# Designing a minibinder against a BPSL0761 family protein

The target is a BPSL0761 family protein from Roseateles.

Target sequence: MTVPHERMRALRWGAELLPMIEQDDSVPTLFRVRAALVQINYPQPLPLLEIVLTDAPAMPLVWAQAIDDARQLFDDLMRSGLGRQETRHLLRFTRRHFAEHFLLGYWTLVLEGVSLKDWLLPERDW

Starting binder sequence: MSELREAILRYIRNMPFNERTARAVRRVLRILTRSARDDGADPEELQAIIREIERIVARKAARQ

A model of the two together, with the target as the first chain:
């Protein structure tokens, strides 16, 4: 089971991995294009930390959709076996903690009253 | 048409037209253009994708 600090770390690694995929010439062209497109709405670490620290009730839907799109891209690329060693290394660590139902799980947590802070910060999940 | 091609075009059709998305599209076109020239990918398919992206963007710009 993935815990809040693992989720936050995975999100940060995803922000690094997307441009790495885009710039990796050994990754197929259309995967690189997907990485460029997903980056449009993928939350950067600082804005994400900001909404968490200001106790926002939820992240923007477009961020959640971009995270799910990133998950799908990372799964597809992992299955392909393609990419430089550097890209594949980060891909393995990032993917390990991306939940399959990140968007759906997020909505369930919101309906149950779990704050974004409790979901992403490590000290509240024990 | 491939599943991956359709996903890319759907993404571009559905995104808003603004400075951030325009920059992302320019990066996408650069990637596609360089790949169509250099690698073993199907150059006709990549060129068709490029043309469709340019058509979509022109349509969005005209709606401004």
């Amino acid at each position: 089971m993935t815990v809040p600090h693992e989720r936050m770390r995975a999100l940060r690694w995803g922000a690094e991995l997307l441009p790495m995929i885009e710039q990796d010439d050994s990754v197929p062209t259309l995967f690189r294009v997907r990485a460029a497109l997903v980056q449009i709405n993928y939350p950067q670490p600082l804005p994400l930390l900001e909404i968490v620290l200001t106790d926002a009730p939820a992240m923007p839907l477009v961020w959640a959709q971009a995270i799910d799109d990133a998950r799908q891209l990372f799964d597809d690329l992992m299955r392909s076996g393609l990419g430089r060693q550097e890209t594949r290394h980060l891909l393995r660590f990032t993917r390990r903690h991306f939940a399959e139902h990140f968007l759906l799980g997020y909505w369930t947590l919101v309906l149950e009253g779990v704050s974004l802070k409790d979901w992403l910060l490590p000290e509240r999940d024990w | 048409m491939s599943e991956l091609r359709e996903a890319i075009l759907r993404y571009i059709r559905n995104m808003p037209f603004n400075e951030r998305t325009a920059r992302a599209v320019r990066r996408v076109l650069r990637i596609l253009t360089r790949s169509a020239r250099d690698d073993g990918a199907d150059p006709e398919e990549l060129q068709a994708i490029i043309r469709e992206i340019e058509r979509i963007v022109a349509r969005k710009a005209a709606r401004q």

Every structure and outcome here comes from computational prediction rather than laboratory measurement.

## Candidate 1

In the binder's first helix, I8 rests against target L30 and V33. What does the mutation I8->Y do?

Result: It is predicted to be severely damaging, and the starting design stays. No reliable bound arrangement emerges. The larger tyrosine ring, with its polar hydroxyl, probably fits poorly against this hydrophobic patch.

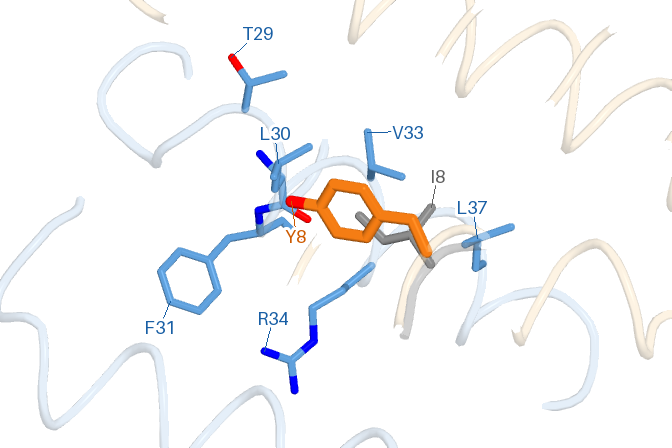
I8->Y is overlaid on the earlier design's pose near target L30 and V33, with the old side chain gray, the new one orange and target residues blue. Dashes in these pictures mark polar contacts in a single prediction; the text goes by what most predictions agree on, which may be fewer bonds.

## Candidate 2

Binder Y11, in helix 1, lies against target L37. Binder R27, in helix 2, forms a salt bridge with target E22 and a hydrogen bond to the backbone of target A36. How do Y11->F and R27->Y fare together?

Result: Computed binding drops sharply, and the pair is discarded. The binder cannot be placed with confidence. Losing the arginine's charge or the tyrosine's hydroxyl could be responsible, but the effects are not separated.

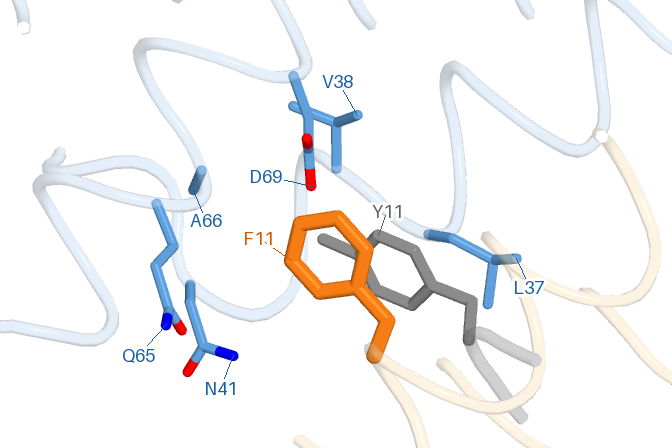
Y11->F is shown beside target L37, V38 and D69.

## Candidate 3

Binder Y11 contacts target L37, while M15, in a binder loop, only grazes target I40. What follows from Y11->L with M15->W?

Result: The pair is predicted to be highly damaging, so the starting design remains. There is no dependable pose to inspect. Leucine may be a poor substitute for the ring, or tryptophan may crowd the loop.

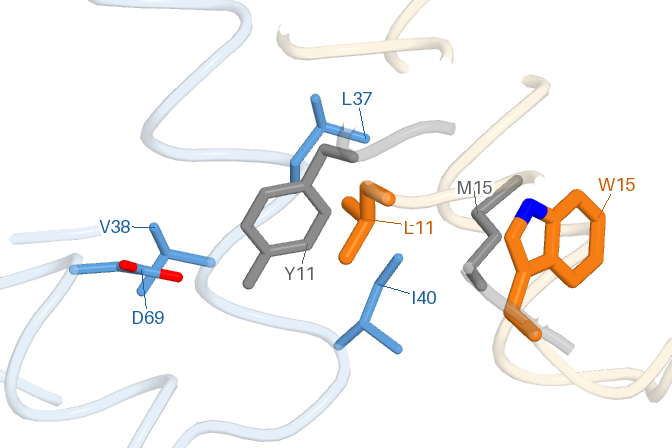
Y11->L and M15->W appear with target L37, V38, I40 and D69.

## Candidate 4

Binder I12, in helix 1, leans on target L37, and binder R27 makes polar bonds to target E22 and A36. What happens with I12->R and R27->Y?

Result: Computed binding falls far below that of the starting design, and neither mutation is kept. The binder's placement is uncertain. Both candidates containing R27->Y fare badly, which casts suspicion on the lost salt bridge, although a new charge beside hydrophobic target L37 could also be costly.

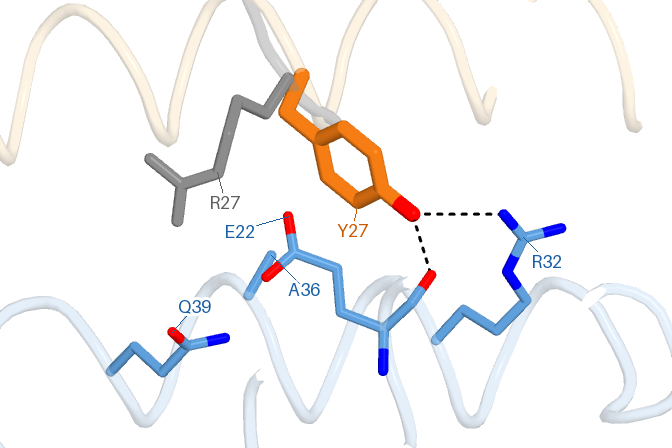
R27->Y is drawn among target E22, R32, A36 and Q39.

## Candidate 5

In helix 2, binder T21 makes only glancing contact with target I40. How does T21->L compare?

Result: This mutation is predicted to be advantageous and becomes part of the best design so far. L21 itself still only brushes target I40. Elsewhere, binder E3, L4 and M15 gain contacts with target L30, V33 and I40, respectively, while binder I8, I12 and L32 lose theirs with target L30, L37 and V33. Leucine favors helices more than threonine does, so the benefit may come indirectly, from a steadier helix that seats a little differently.

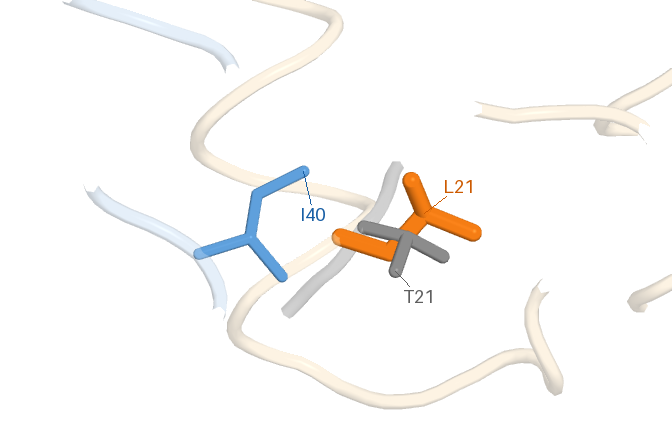
T21->L is shown next to target I40.

## Candidate 6

Binder I31, in helix 2, sits against target R32 and V33. What is the effect of I31->S?

Result: Computed binding goes down steeply from the best design so far, and I31 stays. No trustworthy complex is predicted. Small, polar serine probably cannot cover target V33 and the hydrocarbon stem of target R32 as isoleucine does.

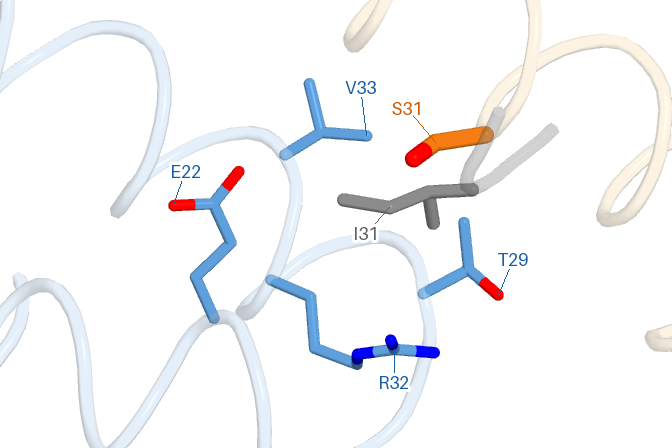
I31->S appears with target E22, T29, R32 and V33.

## Candidate 7

In the best design so far, binder Y11 contacts target L37 and V38 and hydrogen-bonds to target D69. Binder V28, in helix 2, meets target V33 and L37. What do Y11->V and V28->I do?

Result: Together they are predicted to be damaging and are dropped. V11 and I28 each retain only target L37, though binder L4 picks up target T29. Valine's shorter reach and missing hydroxyl plausibly matter at position 11, but I28 may share the blame.

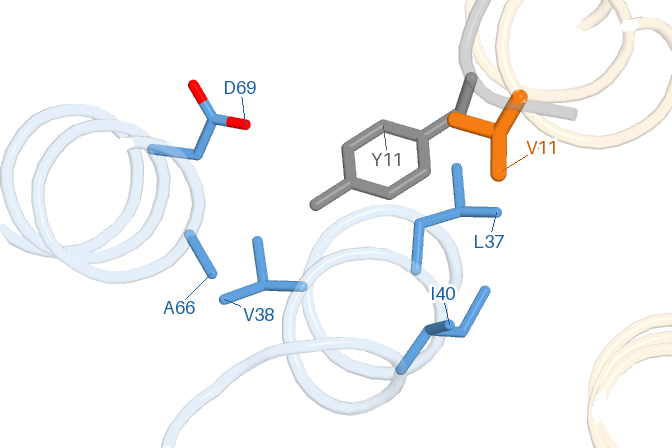
Y11->V is drawn near target L37, V38 and D69.

## Candidate 8

Binder Y11 offers a ring to target L37 and V38 and a hydrogen bond to target D69. What does Y11->M do alone?

Result: Computed binding goes down, so Y11 is retained. M11 touches target R34, L37 and D69 without the hydrogen bond. The binder shifts, rearranging contacts at the start of helix 1 and separating its I31 from target R32. This single mutation suggests that a flexible hydrophobic chain cannot replace tyrosine's combination of ring and hydroxyl.

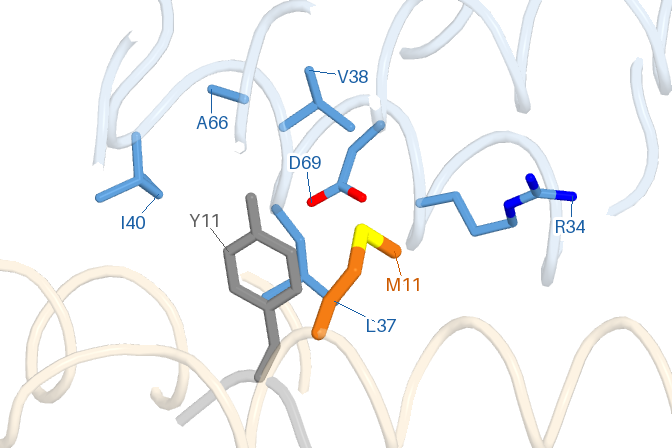
Y11->M is shown among target R34, L37, V38 and D69.

## Candidate 9

Binder Y11 engages target L37, V38 and D69, whereas binder L21 skims target I40. How does the design respond to Y11->H with L21->S?

Result: The combination is predicted to be strongly damaging and is not carried forward. H11 holds only target L37, S21 remains marginal at target I40, and helix 1 contacts rearrange. Histidine may be too short to reach target D69, and serine may undo leucine's proposed support of the helix.

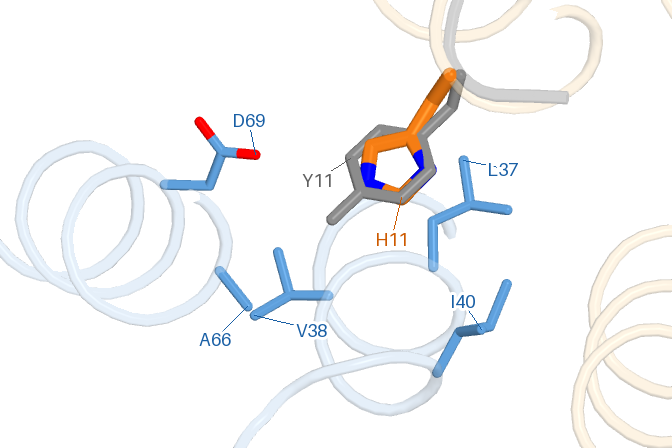
Y11->H appears beside target L37, V38 and D69.

## Candidate 10

Binder D39, in helix 2, now has only faint contact with target T29, and binder L46, in helix 3, has no consistent target partner. What comes of D39->K and L46->Y?

Result: Computed binding goes up, and both mutations join L21 in the best design so far. K39 and Y46 merely graze target T29, so direct contacts do not explain the gain. Lysine might suit the nearby acidic target D25 better than aspartate does, or tyrosine might steady the binder's fold. Neither can be credited alone.

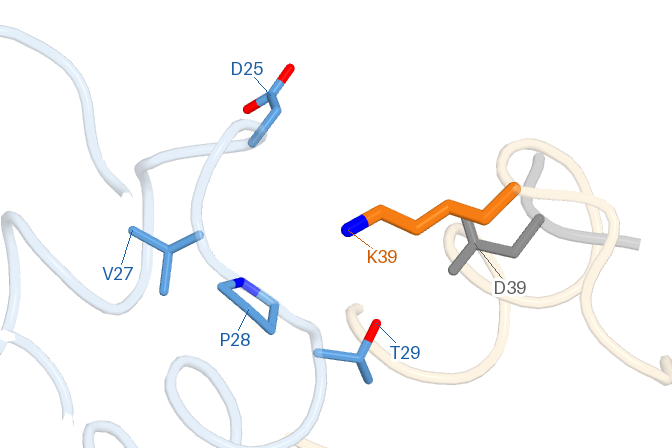
D39->K is drawn with target D25, V27, P28 and T29.

## Candidate 11

In helix 2, binder R20 lightly touches target I40 and N41. What does R20->V change?

Result: The mutation is predicted to be tolerated, but brings no clear gain and is not adopted. V20 just reaches target I40. Binder R27 gains a hydrogen bond to target Q39 while losing one to target A36, along with its packing against target E22. Position 20 appears peripheral enough to do without a long, charged side chain.

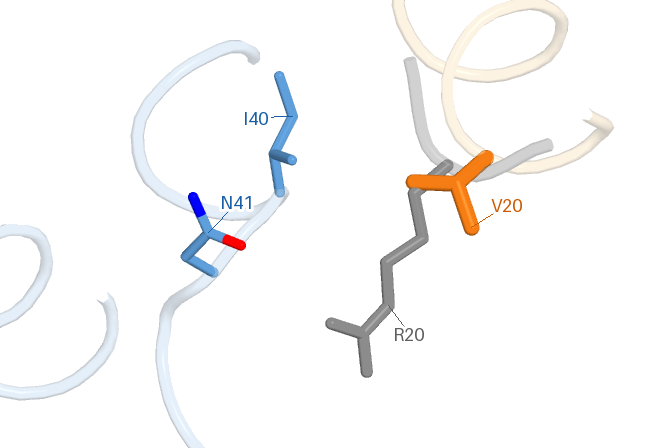
R20->V is shown near target I40 and N41.

## Candidate 12

Binder E3, early in helix 1, rests on target L30. How does E3->D fare?

Result: Computed binding is essentially unchanged, and E3 stays. The shorter aspartate keeps the charge but scarcely reaches target L30, suggesting that this particular contact contributes little.

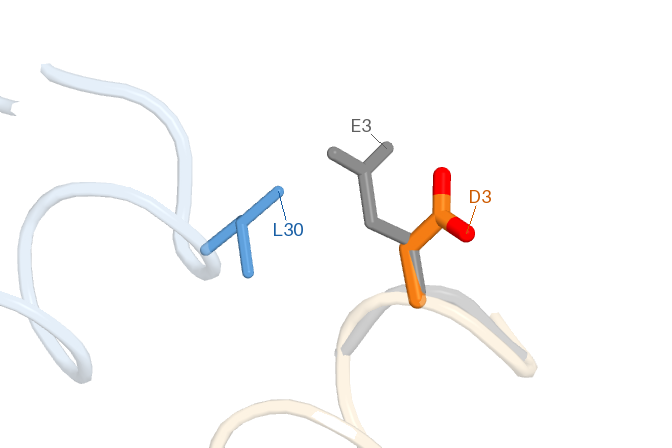
E3->D appears next to target L30.

## Candidate 13

Binder R20 brushes target I40 and N41, while binder S35, further along helix 2, nestles against target T29 and hydrogen-bonds to it. What happens with R20->E and S35->V?

Result: The pair is predicted to be damaging, leaving the best design so far unchanged. E20 hardly touches target I40, and V35 only skims target T29 and R32. Valine has no hydroxyl, so the lost hydrogen bond is a likely cause, though the charge reversal at position 20 may contribute.

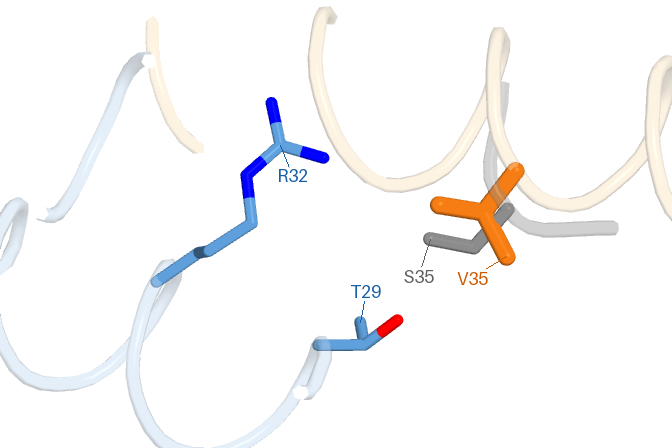
S35->V is drawn beside target T29 and R32.

## Candidate 14

Binder A7, within helix 1, has slight contact with target L30, R34 and L37. Binder I31 covers target R32 and V33. What do A7->P and I31->M do together?

Result: There is a large fall in computed binding, and both are discarded. M31 keeps the same partners, and P7 meets target R34. Binder E3 and L4 lose contacts, even as binder I8 and Y11 gain some. Proline, which interrupts a helix's backbone hydrogen bonding, is the likelier culprit, but it is not tested alone.

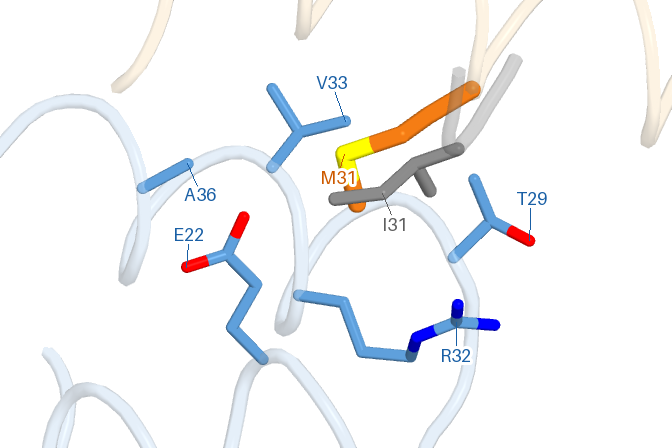
I31->M is shown among target E22, T29, R32, V33 and A36.

## Candidate 15

Binder S35 sits close against target T29, sharing a hydrogen bond with it. What is the effect of S35->L alone?

Result: Leucine is predicted to be very damaging, so S35 is kept. No convincing bound pose is found. Taken with the valine candidate, this suggests that the site needs a small polar side chain and has little room for hydrophobic bulk.

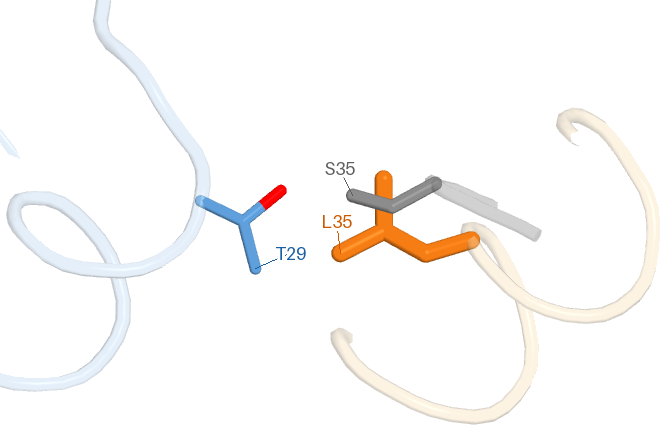
S35->L appears beside target T29.

## Candidate 16

Binder L4, in helix 1, lies across target L30 and V33, and binder I31 meets target R32 and V33. How do L4->S and I31->L fare?

Result: Computed binding holds about level, and the pair is not adopted. L31 keeps both partners, while S4 touches target L30 and hydrogen-bonds to target R34. Binder M1 and I8 gain contacts, but others disappear, including binder Y11's hydrogen bond to target D69. Leucine probably preserves the hydrophobic cover, and the gains may offset the losses.

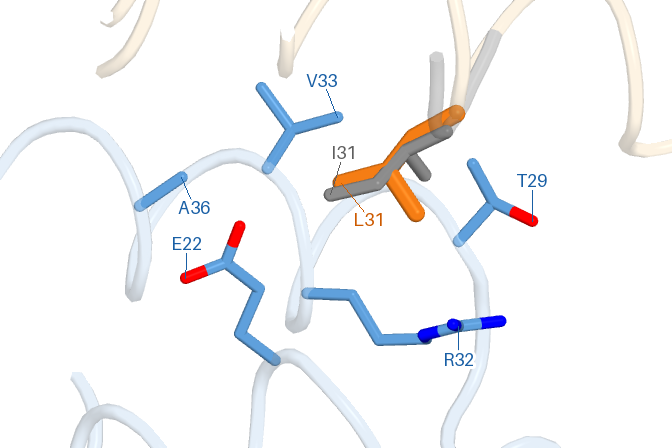
I31->L is drawn with target E22, T29, R32, V33 and A36.

## The final design

The best design overall is candidate 10, which carries T21->L, D39->K and L46->Y. Its computed binding is far better than that of the starting design, and its interface is predicted with confidence.

Final binder sequence: MSELREAILRYIRNMPFNERLARAVRRVLRILTRSARDKGADPEEYQAIIREIERIVARKAARQ

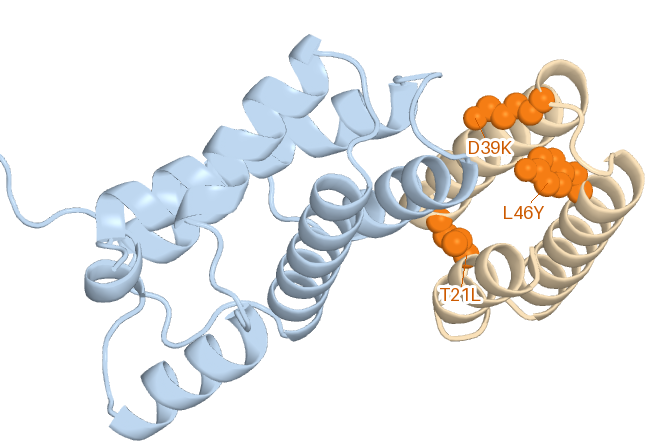
The whole final complex shows the target in pale blue, the binder in pale orange and the side chains that differ from the start as orange spheres.

## What this target wants from a binder

The predictions favor hydrophobic cover over target L30, V33, L37 and I40, supplied by binder L4, I8, Y11, M15, A24, V28 and I31. Position 8 prefers isoleucine to tyrosine. Position 31 appears to need a sizable nonpolar side chain such as isoleucine or leucine. At position 11, tyrosine beats every candidate that replaces it, although only methionine is tested alone and the hydrogen bond to target D69 is not always required.

Around this patch, the predictions favor a small hydrogen-bonding serine at binder position 35, facing target T29, and less certainly an arginine at 27, facing target E22. Binder positions 3, 4 and 20 tolerate some change, and the predicted gains come from positions 21 and 39 or 46, at the fringe of the interface. The changes to avoid are an aromatic ring at 8, serine at 31, hydrophobic bulk at 35 and probably proline inside helix 1.